Student: The target is the divalent-cation tolerance protein CutA from Thiofilum: MTANHLILLTSWPDLTAAQQAAKLFVEQHLAACVKLIPQAQSFYIWDNQLEESTETILIIKTTQQQYQALQETLIRIHPYQVPELIGYPASHGLPAYLAWIEQSTQ

The starting binder is this nanobody, numbered sequentially along its chain: QVQLAESGGGLVQPGGSLRLSCSASGGDFSRLAMGWYRQAPGKQRELVASIYGREDDYTNYADSVKGRFTISRDNVEKRVYLEMNNLKPEDTAVYYCNAIEGRRRYWGQGTQVTVSS

Co-folded model of the target and the binder:
Amino acid sequence: MTANHLILLTSWPDLTAAQQAAKLFVEQHLAACVKLIPQAQSFYIWDNQLEESTETILIIKTTQQQYQALQETLIRIHPYQVPELIGYPASHGLPAYLAWIEQSTQ
Amino acid sequence: QVQLAESGGGLVQPGGSLRLSCSASGGDFSRLAMGWYRQAPGKQRELVASIYGREDDYTNYADSVKGRFTISRDNVEKRVYLEMNNLKPEDTAVYYCNAIEGRRRYWGQGTQVTVSS
Repeated sequence: MTANHLILLTSWPDLTAAQQAAKLFVEQHLAACVKLIPQAQSFYIWDNQLEESTETILIIKTTQQQYQALQETLIRIHPYQVPELIGYPASHGLPAYLAWIEQSTQ
Repeated sequence: QVQLAESGGGLVQPGGSLRLSCSASGGDFSRLAMGWYRQAPGKQRELVASIYGREDDYTNYADSVKGRFTISRDNVEKRVYLEMNNLKPEDTAVYYCNAIEGRRRYWGQGTQVTVSS
């Protein structure tokens, strides 16, 4: 099942850069809305070492039509070599809100 | 292992200018995402400016420094610069060079910038 509306998650190493990216995504109609959650604590293995970091989480509402362009933009501007970008289809939503997402990503 | 060294800090009067420099060694400079952070006494470290991106330099600036500070990179000399113009007392802080290689952060030792009459 392919939903037209997507919720994407990405993490950024600093709030200022995350804010600038969020503005860019919205201004370029790549996303309808980007919510930022600062001060997330991340734990992971990198180069066989347990790493801990503080990151800003971005929750992005967009559409299937814009996903590829959003991904390409994110890769160009993100400081990580392998940026976090994971998406989920919106299985349910208020119809007017979903319509707004579509209108905002044209 | 990436190693960073800052220089160019000092005492300057309000309205003055300074140029910070950060040399990077170790690692692959072309793959580094770099920036400048600062920390004033009793405050959290904050991003001042960054120069990210792979093909195009993508810069970010804190709102408080936009129009006054400029970040730039010299890939031949493996240096990142911060040109600071029209300095204000609130810019007083220790300024740190930062690099990201992969997902790992590296920090310099910091350089003090003091803006005072």

Tutor: Every structure and outcome here is a computed prediction, not a measurement.

Student: After G53->P, E55->V and G102->Y, does the binder attach better?

Tutor: Binder G53 grazes target R76 and I77, binder E55 has no steady partner, and G102 skims target W46 and P79 to Q81. No, it is predicted to attach less well. Y102 packs against target W46, Q81 and V82, but P53 and V55 make no lasting contact, and binder Y52 loses its hydrogen bond to target D14. Proline may constrain CDR2 unfavorably.

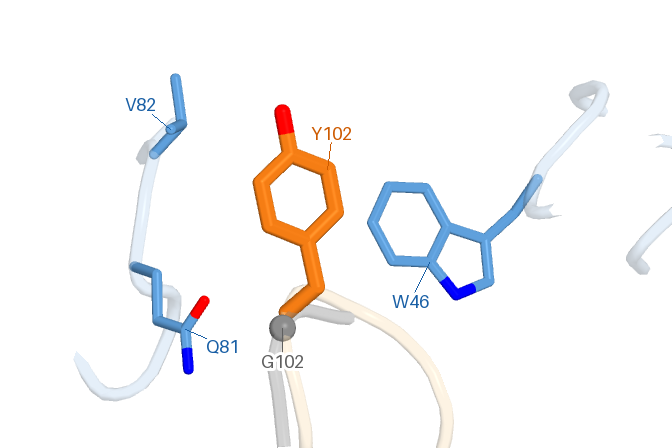
G102->Y beside target W46, Q81 and V82, with the old side chain gray, the new one orange and target residues blue. Only one of the repeated predictions is pictured each time, with dashes for its possible hydrogen bonds; the text counts only contacts that most of the models share.

Student: How do you rate R54->K with G102->R?

Tutor: R54 hydrogen-bonds to the backbone of target Y80, while G102 makes only glancing contacts. Neutral, most likely. K54 forms a backbone-to-backbone bond with target R76 and R102 rests on target W46, but binder Y37 loses its bond to target D14. Gains and losses may cancel, and the starting sequence remains the working design.

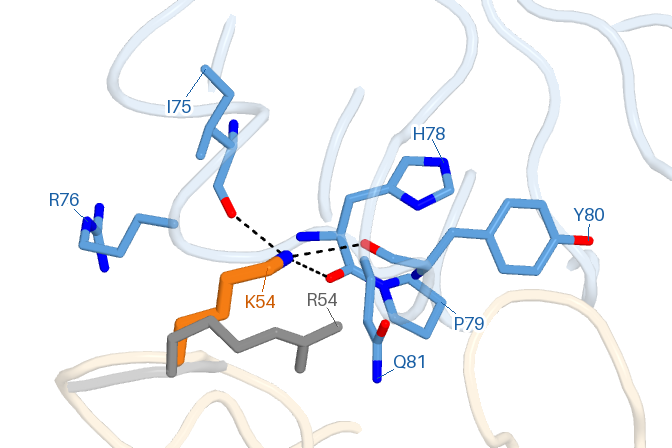
R54->K near target I75 through Q81.

Student: How does a variant with Y52->F, R54->Q and I100->R compare?

Tutor: Y52 bonds to target D14 and touches A17 and P79, R54 bonds to target Y80, and I100 sits against target P13, P79 and Y80. Predicted binding is far weaker, with no reliable pose to explain it. A charge at 100 may suit those nonpolar rings poorly.

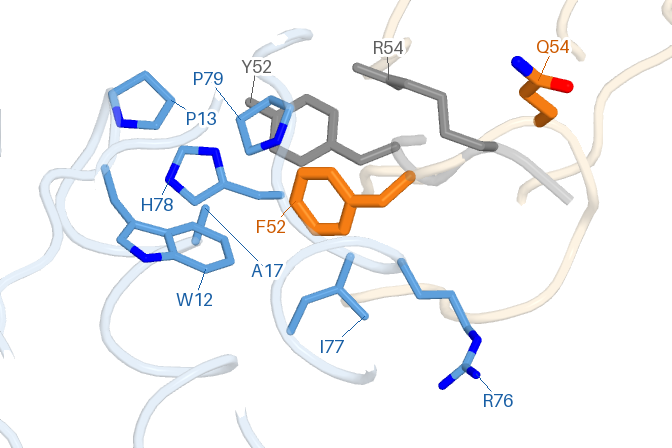
Y52->F and R54->Q near target A17, I77 and P79.

Student: With R103->L and R105->N, would binding get stronger?

Tutor: In CDR3, R103 lies against target Y44, W46 and Y80 and salt-bridges target E55; R105 bonds to target P13's backbone. No, it is expected to weaken. L103 keeps the aromatic contacts but cannot pair charges, and N105 has no steady partner. Losing those polar interactions probably matters.

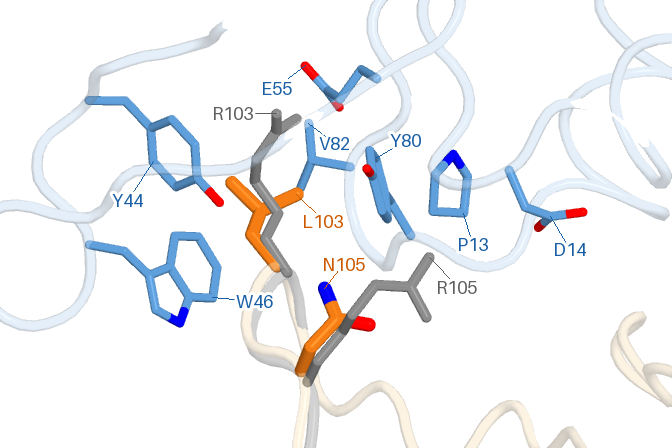
R103->L and R105->N with target P13, Y44, W46, E55 and Y80.

Student: What is the expected outcome of R54->K with Y58->S?

Tutor: R54 bonds to target Y80; Y58, also in CDR2, bonds to target Q20 and covers Q20 and I77. Binding is likely impaired. K54 bonds to the target backbone at I75, H78 and Y80, but S58 only brushes target R76. Since K54 appeared in a neutral variant, the missing ring is the likelier cause.

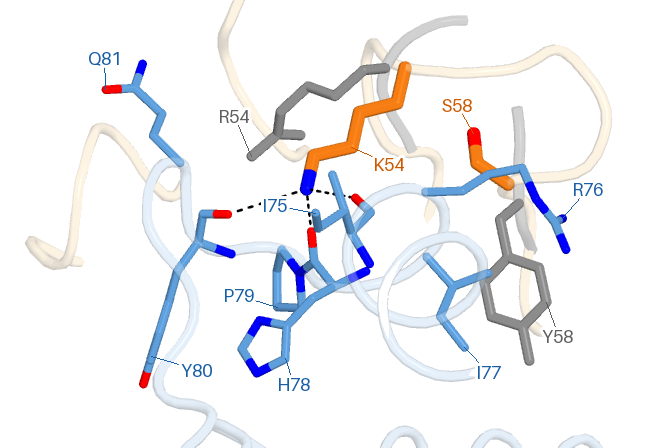
R54->K and Y58->S near target I75 through Q81.

Student: Would Y58->I with R103->L make the binder better?

Tutor: Y58 holds target Q20 and I77, and R103 the target's aromatic patch and E55. Probably not; it looks far worse. No dependable pose emerges, perhaps because two separate anchors change at once.

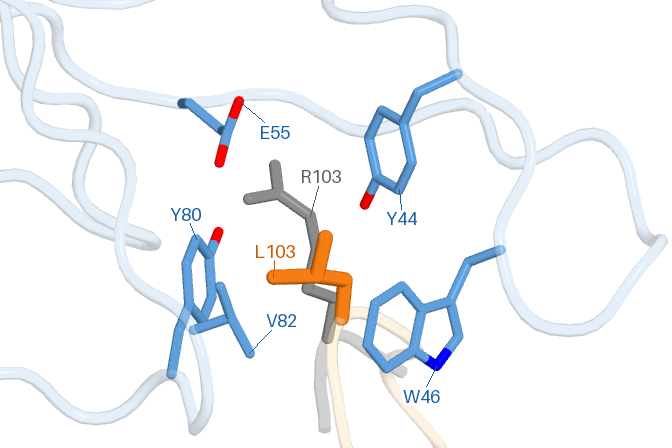
R103->L beside target Y44, W46, E55 and Y80.

Student: Does it attach better after R31->K, G53->P and G102->F?

Tutor: R31, in CDR1, just grazes target Q81, and both glycines touch the target lightly. No, predicted attachment is poorer. K31's backbone bonds to target Q81 and F102 meets target W46 and V82, but binder Y52 loses its bond to target D14. Proline and an aromatic again arrive together, so either could be responsible.

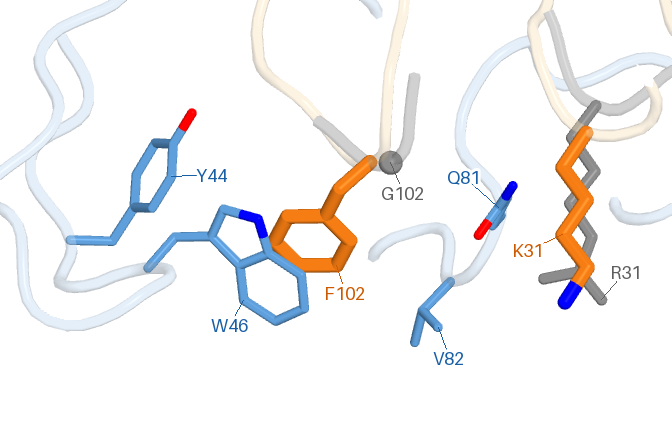
G102->F and R31->K near target W46, Q81 and V82.

Student: Rate R31->K, Y58->F and I100->A.

Tutor: R31 brushes target Q81, Y58 engages target Q20 and I77, and I100 contacts target P13, P79 and Y80. Harmful, most likely. K31 stays marginal. F58 packs against target W12, Q20, A21 and I77 but lacks the bonding hydroxyl, and A100 seems too short to reach the target. Either loss could count.

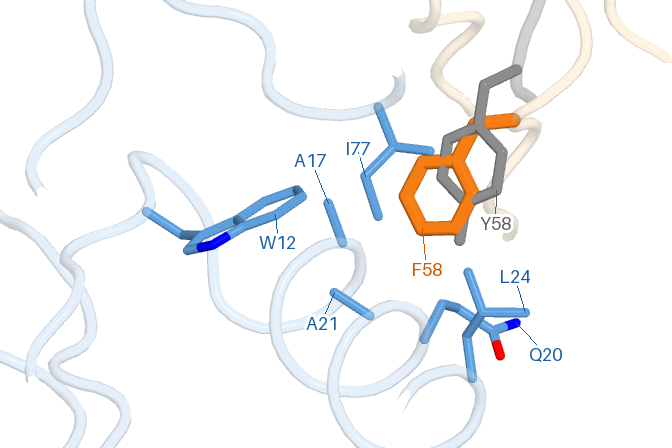
Y58->F among target W12, Q20, A21 and I77.

Student: Describe binding with R31->I, Y58->M and R103->D.

Tutor: R31 hardly reaches target Q81, whereas Y58 bonds to target Q20 and R103 pairs with target E55. Modelled binding is far weaker, and the pose is too uncertain to read contacts from. Repulsion between D103 and target E55 is one plausible contributor.

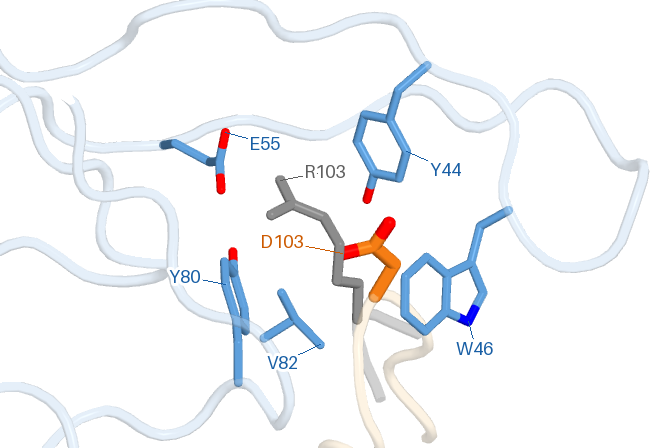
R103->D laid onto the earlier design's pose, near target Y44, E55 and Y80.

Student: Would Y52->N, E101->I and R103->L strengthen binding?

Tutor: Y52 contacts target D14, A17 and P79, E101 skims target Q81, and R103 spans the target's aromatics and E55. No, it is predicted to weaken. N52 bonds to target R76's backbone, I101 makes little contact, and L103 touches target Y44 and Y80. The missing salt bridge is again a suspect.

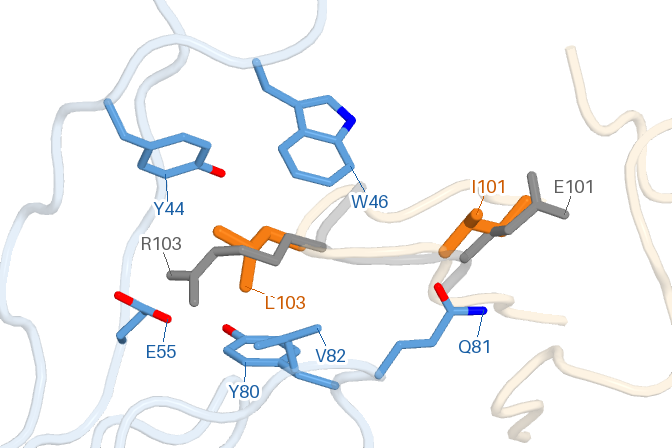
R103->L and E101->I near target Y44, E55, Y80 and Q81.

Student: What should I expect from I100->L with G102->N?

Tutor: I100 rests on target P13, P79 and Y80; G102 skims target W46 and P79 to Q81. Binding is likely improved, and this becomes the working design. L100 keeps only target P13, but N102 hydrogen-bonds to the target backbone at Q81 and V82, and binder R31 now engages Q81. A small amide seems well matched to that exposed backbone, though neither replacement is tested alone.

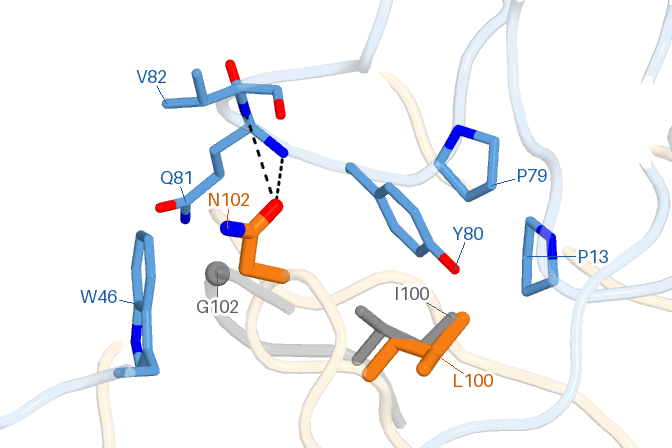
G102->N and I100->L with target P13, Q81 and V82.

Student: Would G53->P with L100->I improve that design?

Tutor: G53 now has no steady partner, and L100 touches target P13. Probably not; it looks worse. P53 contacts nothing steadily, and although I100 adds target Y80, binder N102 loses its bond to target Q81's backbone. Either replacement might shift the asparagine.

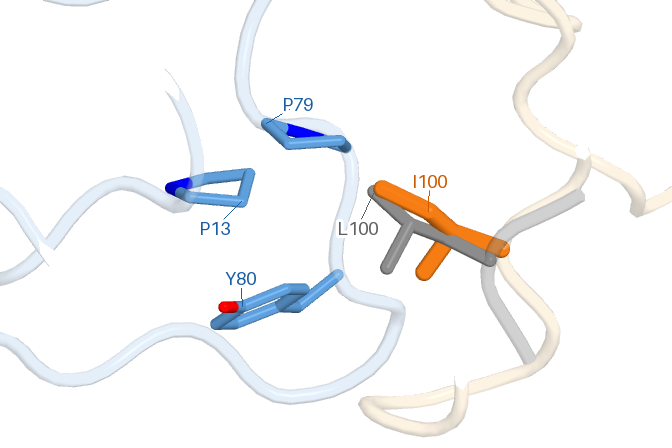
L100->I beside target P13, P79 and Y80.

Student: Is attachment better after Y52->F, L100->I and R104->F?

Tutor: Y52 now bonds to target I77's backbone and lies along I77 to P79. L100 touches target P13, while R104 contacts target W46 and salt-bridges D47 and E51. No, it is predicted to attach less well. F52 packs against target A17 and P79, I100 adds target Y80, and F104 meets target W46 and E51. That packing may not repay the lost polar interactions, which again include binder N102's bond to target Q81.

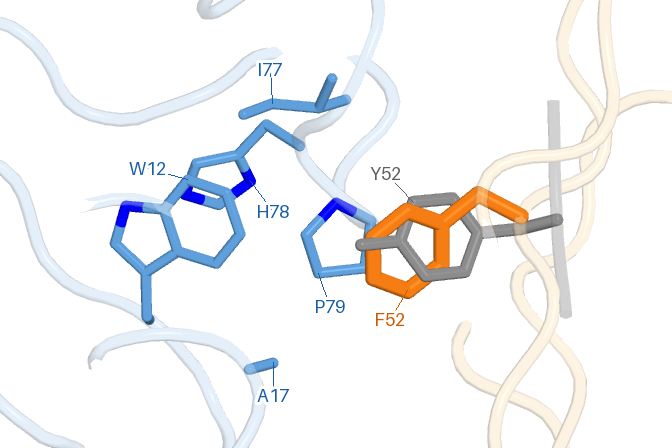
Y52->F near target A17, I77 and P79.

Student: How do N102->F and R105->H rate?

Tutor: N102 bonds to target Q81 and V82; R105 bonds to target P13 and salt-bridges D14. Harmful, most likely. F102 lies against target W46, Y80 and V82 and bonds to Q81 through its own backbone, but H105 only grazes target P13. Binder Y37 also releases target D14. Losing the amide and the hold on D14 probably outweighs the packing.

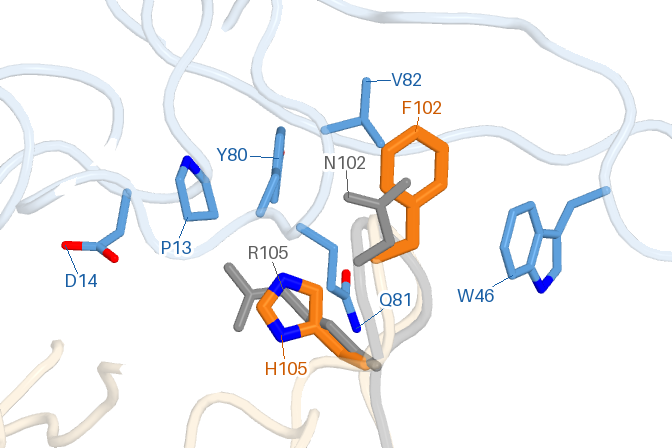
N102->F and R105->H with target P13, D14, W46 and V82.

Student: How does the R31->K, L100->I and N102->G variant bind?

Tutor: R31 engages target Q81, L100 target P13, and N102 target Q81 and V82. It binds more weakly than the working design in the prediction. K31 loses contact, I100 regains target P79 and Y80, and G102 makes just a backbone bond to target Q81. This largely restores the starting sequence, presumably undoing the earlier gain.

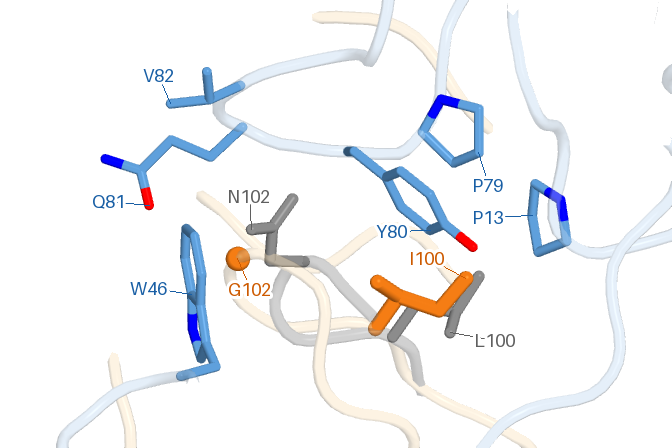
L100->I and N102->G near target P13 and P79 through V82.

Student: If the binder carried Y58->N and R103->Y, would binding strengthen?

Tutor: Y58 contacts target Q20 and I77; R103 lies against target Y44 and Y80 and now salt-bridges both E55 and E84. No, it is expected to weaken greatly. Y103 packs broadly in the aromatic patch and bonds to the target backbone at V82 and E84, but carries no charge. N58 scarcely reaches target I77, and binder T59 loses its bond to target Q20. Both anchors appear compromised.

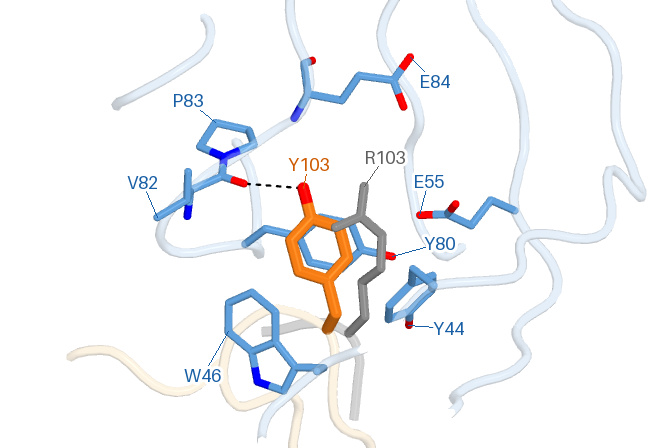
R103->Y among target Y44, W46, Y80, V82 and E84.

Student: Report the expected result of Y52->F, Y58->F and R103->G.

Tutor: Y52 bonds to target I77, Y58 to target Q20, and R103 pairs with target E55 and E84. Binding is likely impaired. Both phenylalanines find packing, including target W12, but lack bonding hydroxyls, and G103 merely brushes target Y44 and Y80. Keeping a ring at 58 may explain why this falls less far than other variants changing both 58 and 103.

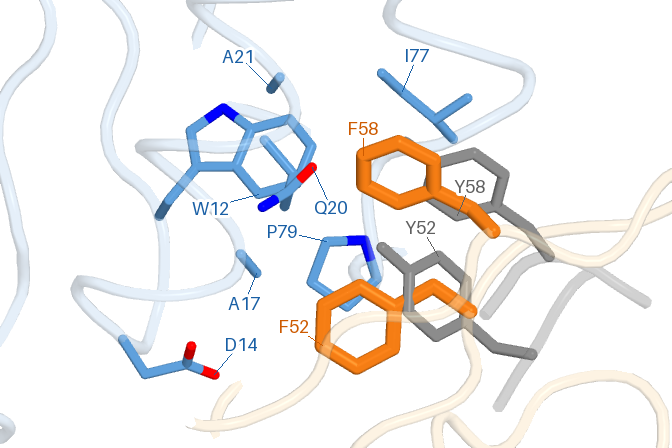
Y52->F and Y58->F near target W12, Q20, I77 and P79.

Student: Would Y52->V, T59->Q and R104->H make the binder better?

Tutor: Y52 lies along target I77 to P79, T59's backbone bonds to target Q20, and R104 engages target W46, D47 and E51. Probably, yes, and by a large margin, so this becomes the working design. V52 packs against target I77, Q59 keeps the backbone bond, and H104 rests on target W46 and E51, hydrogen-bonding to E51. Binder D56 gains a salt bridge with target R76, and L100 adds target P79 and a backbone bond to Q81. The smaller valine may let both loops settle closer, but no single replacement can take the credit.

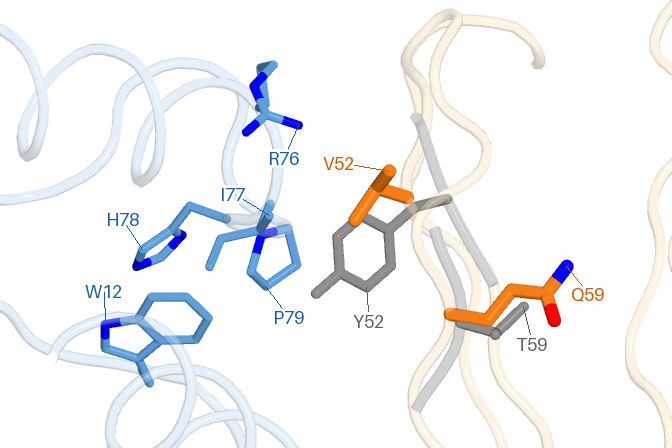
Y52->V and T59->Q near target R76, I77 and P79.

Student: Which design is best overall?

Tutor: The one carrying Y52->V, T59->Q, I100->L, G102->N and R104->H, predicted to bind far better than the start, with a confidently modelled interface: QVQLAESGGGLVQPGGSLRLSCSASGGDFSRLAMGWYRQAPGKQRELVASIVGREDDYQNYADSVKGRFTISRDNVEKRVYLEMNNLKPEDTAVYYCNALENRHRYWGQGTQVTVSS

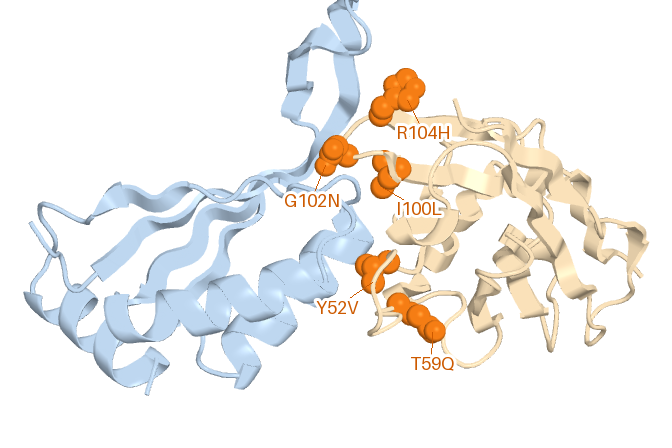
The final complex, with the target pale blue, the binder pale orange and side chains differing from the start as orange spheres.

Student: What does this target want from a binder?

Tutor: The predictions favor two binder anchors: tyrosine at 58, bonding to target Q20 and covering I77, and arginine at 103, lying on target Y44 and Y80 while pairing with E55 and E84. Around them, they favor leucine at 100 for the target's prolines, a small amide at 102 for its Q81 and V82 backbone, and arginine at 105 for its P13 and D14. Compact valine at 52, glutamine at 59 and hydrogen-bonding histidine at 104 are favored as a set.

They argue against replacing either anchor, proline at 53, aromatics at 102, and alanine or arginine at 100, though all these come in combination with other replacements. Here, extra packing seldom seems to compensate for lost hydrogen bonds and salt bridges.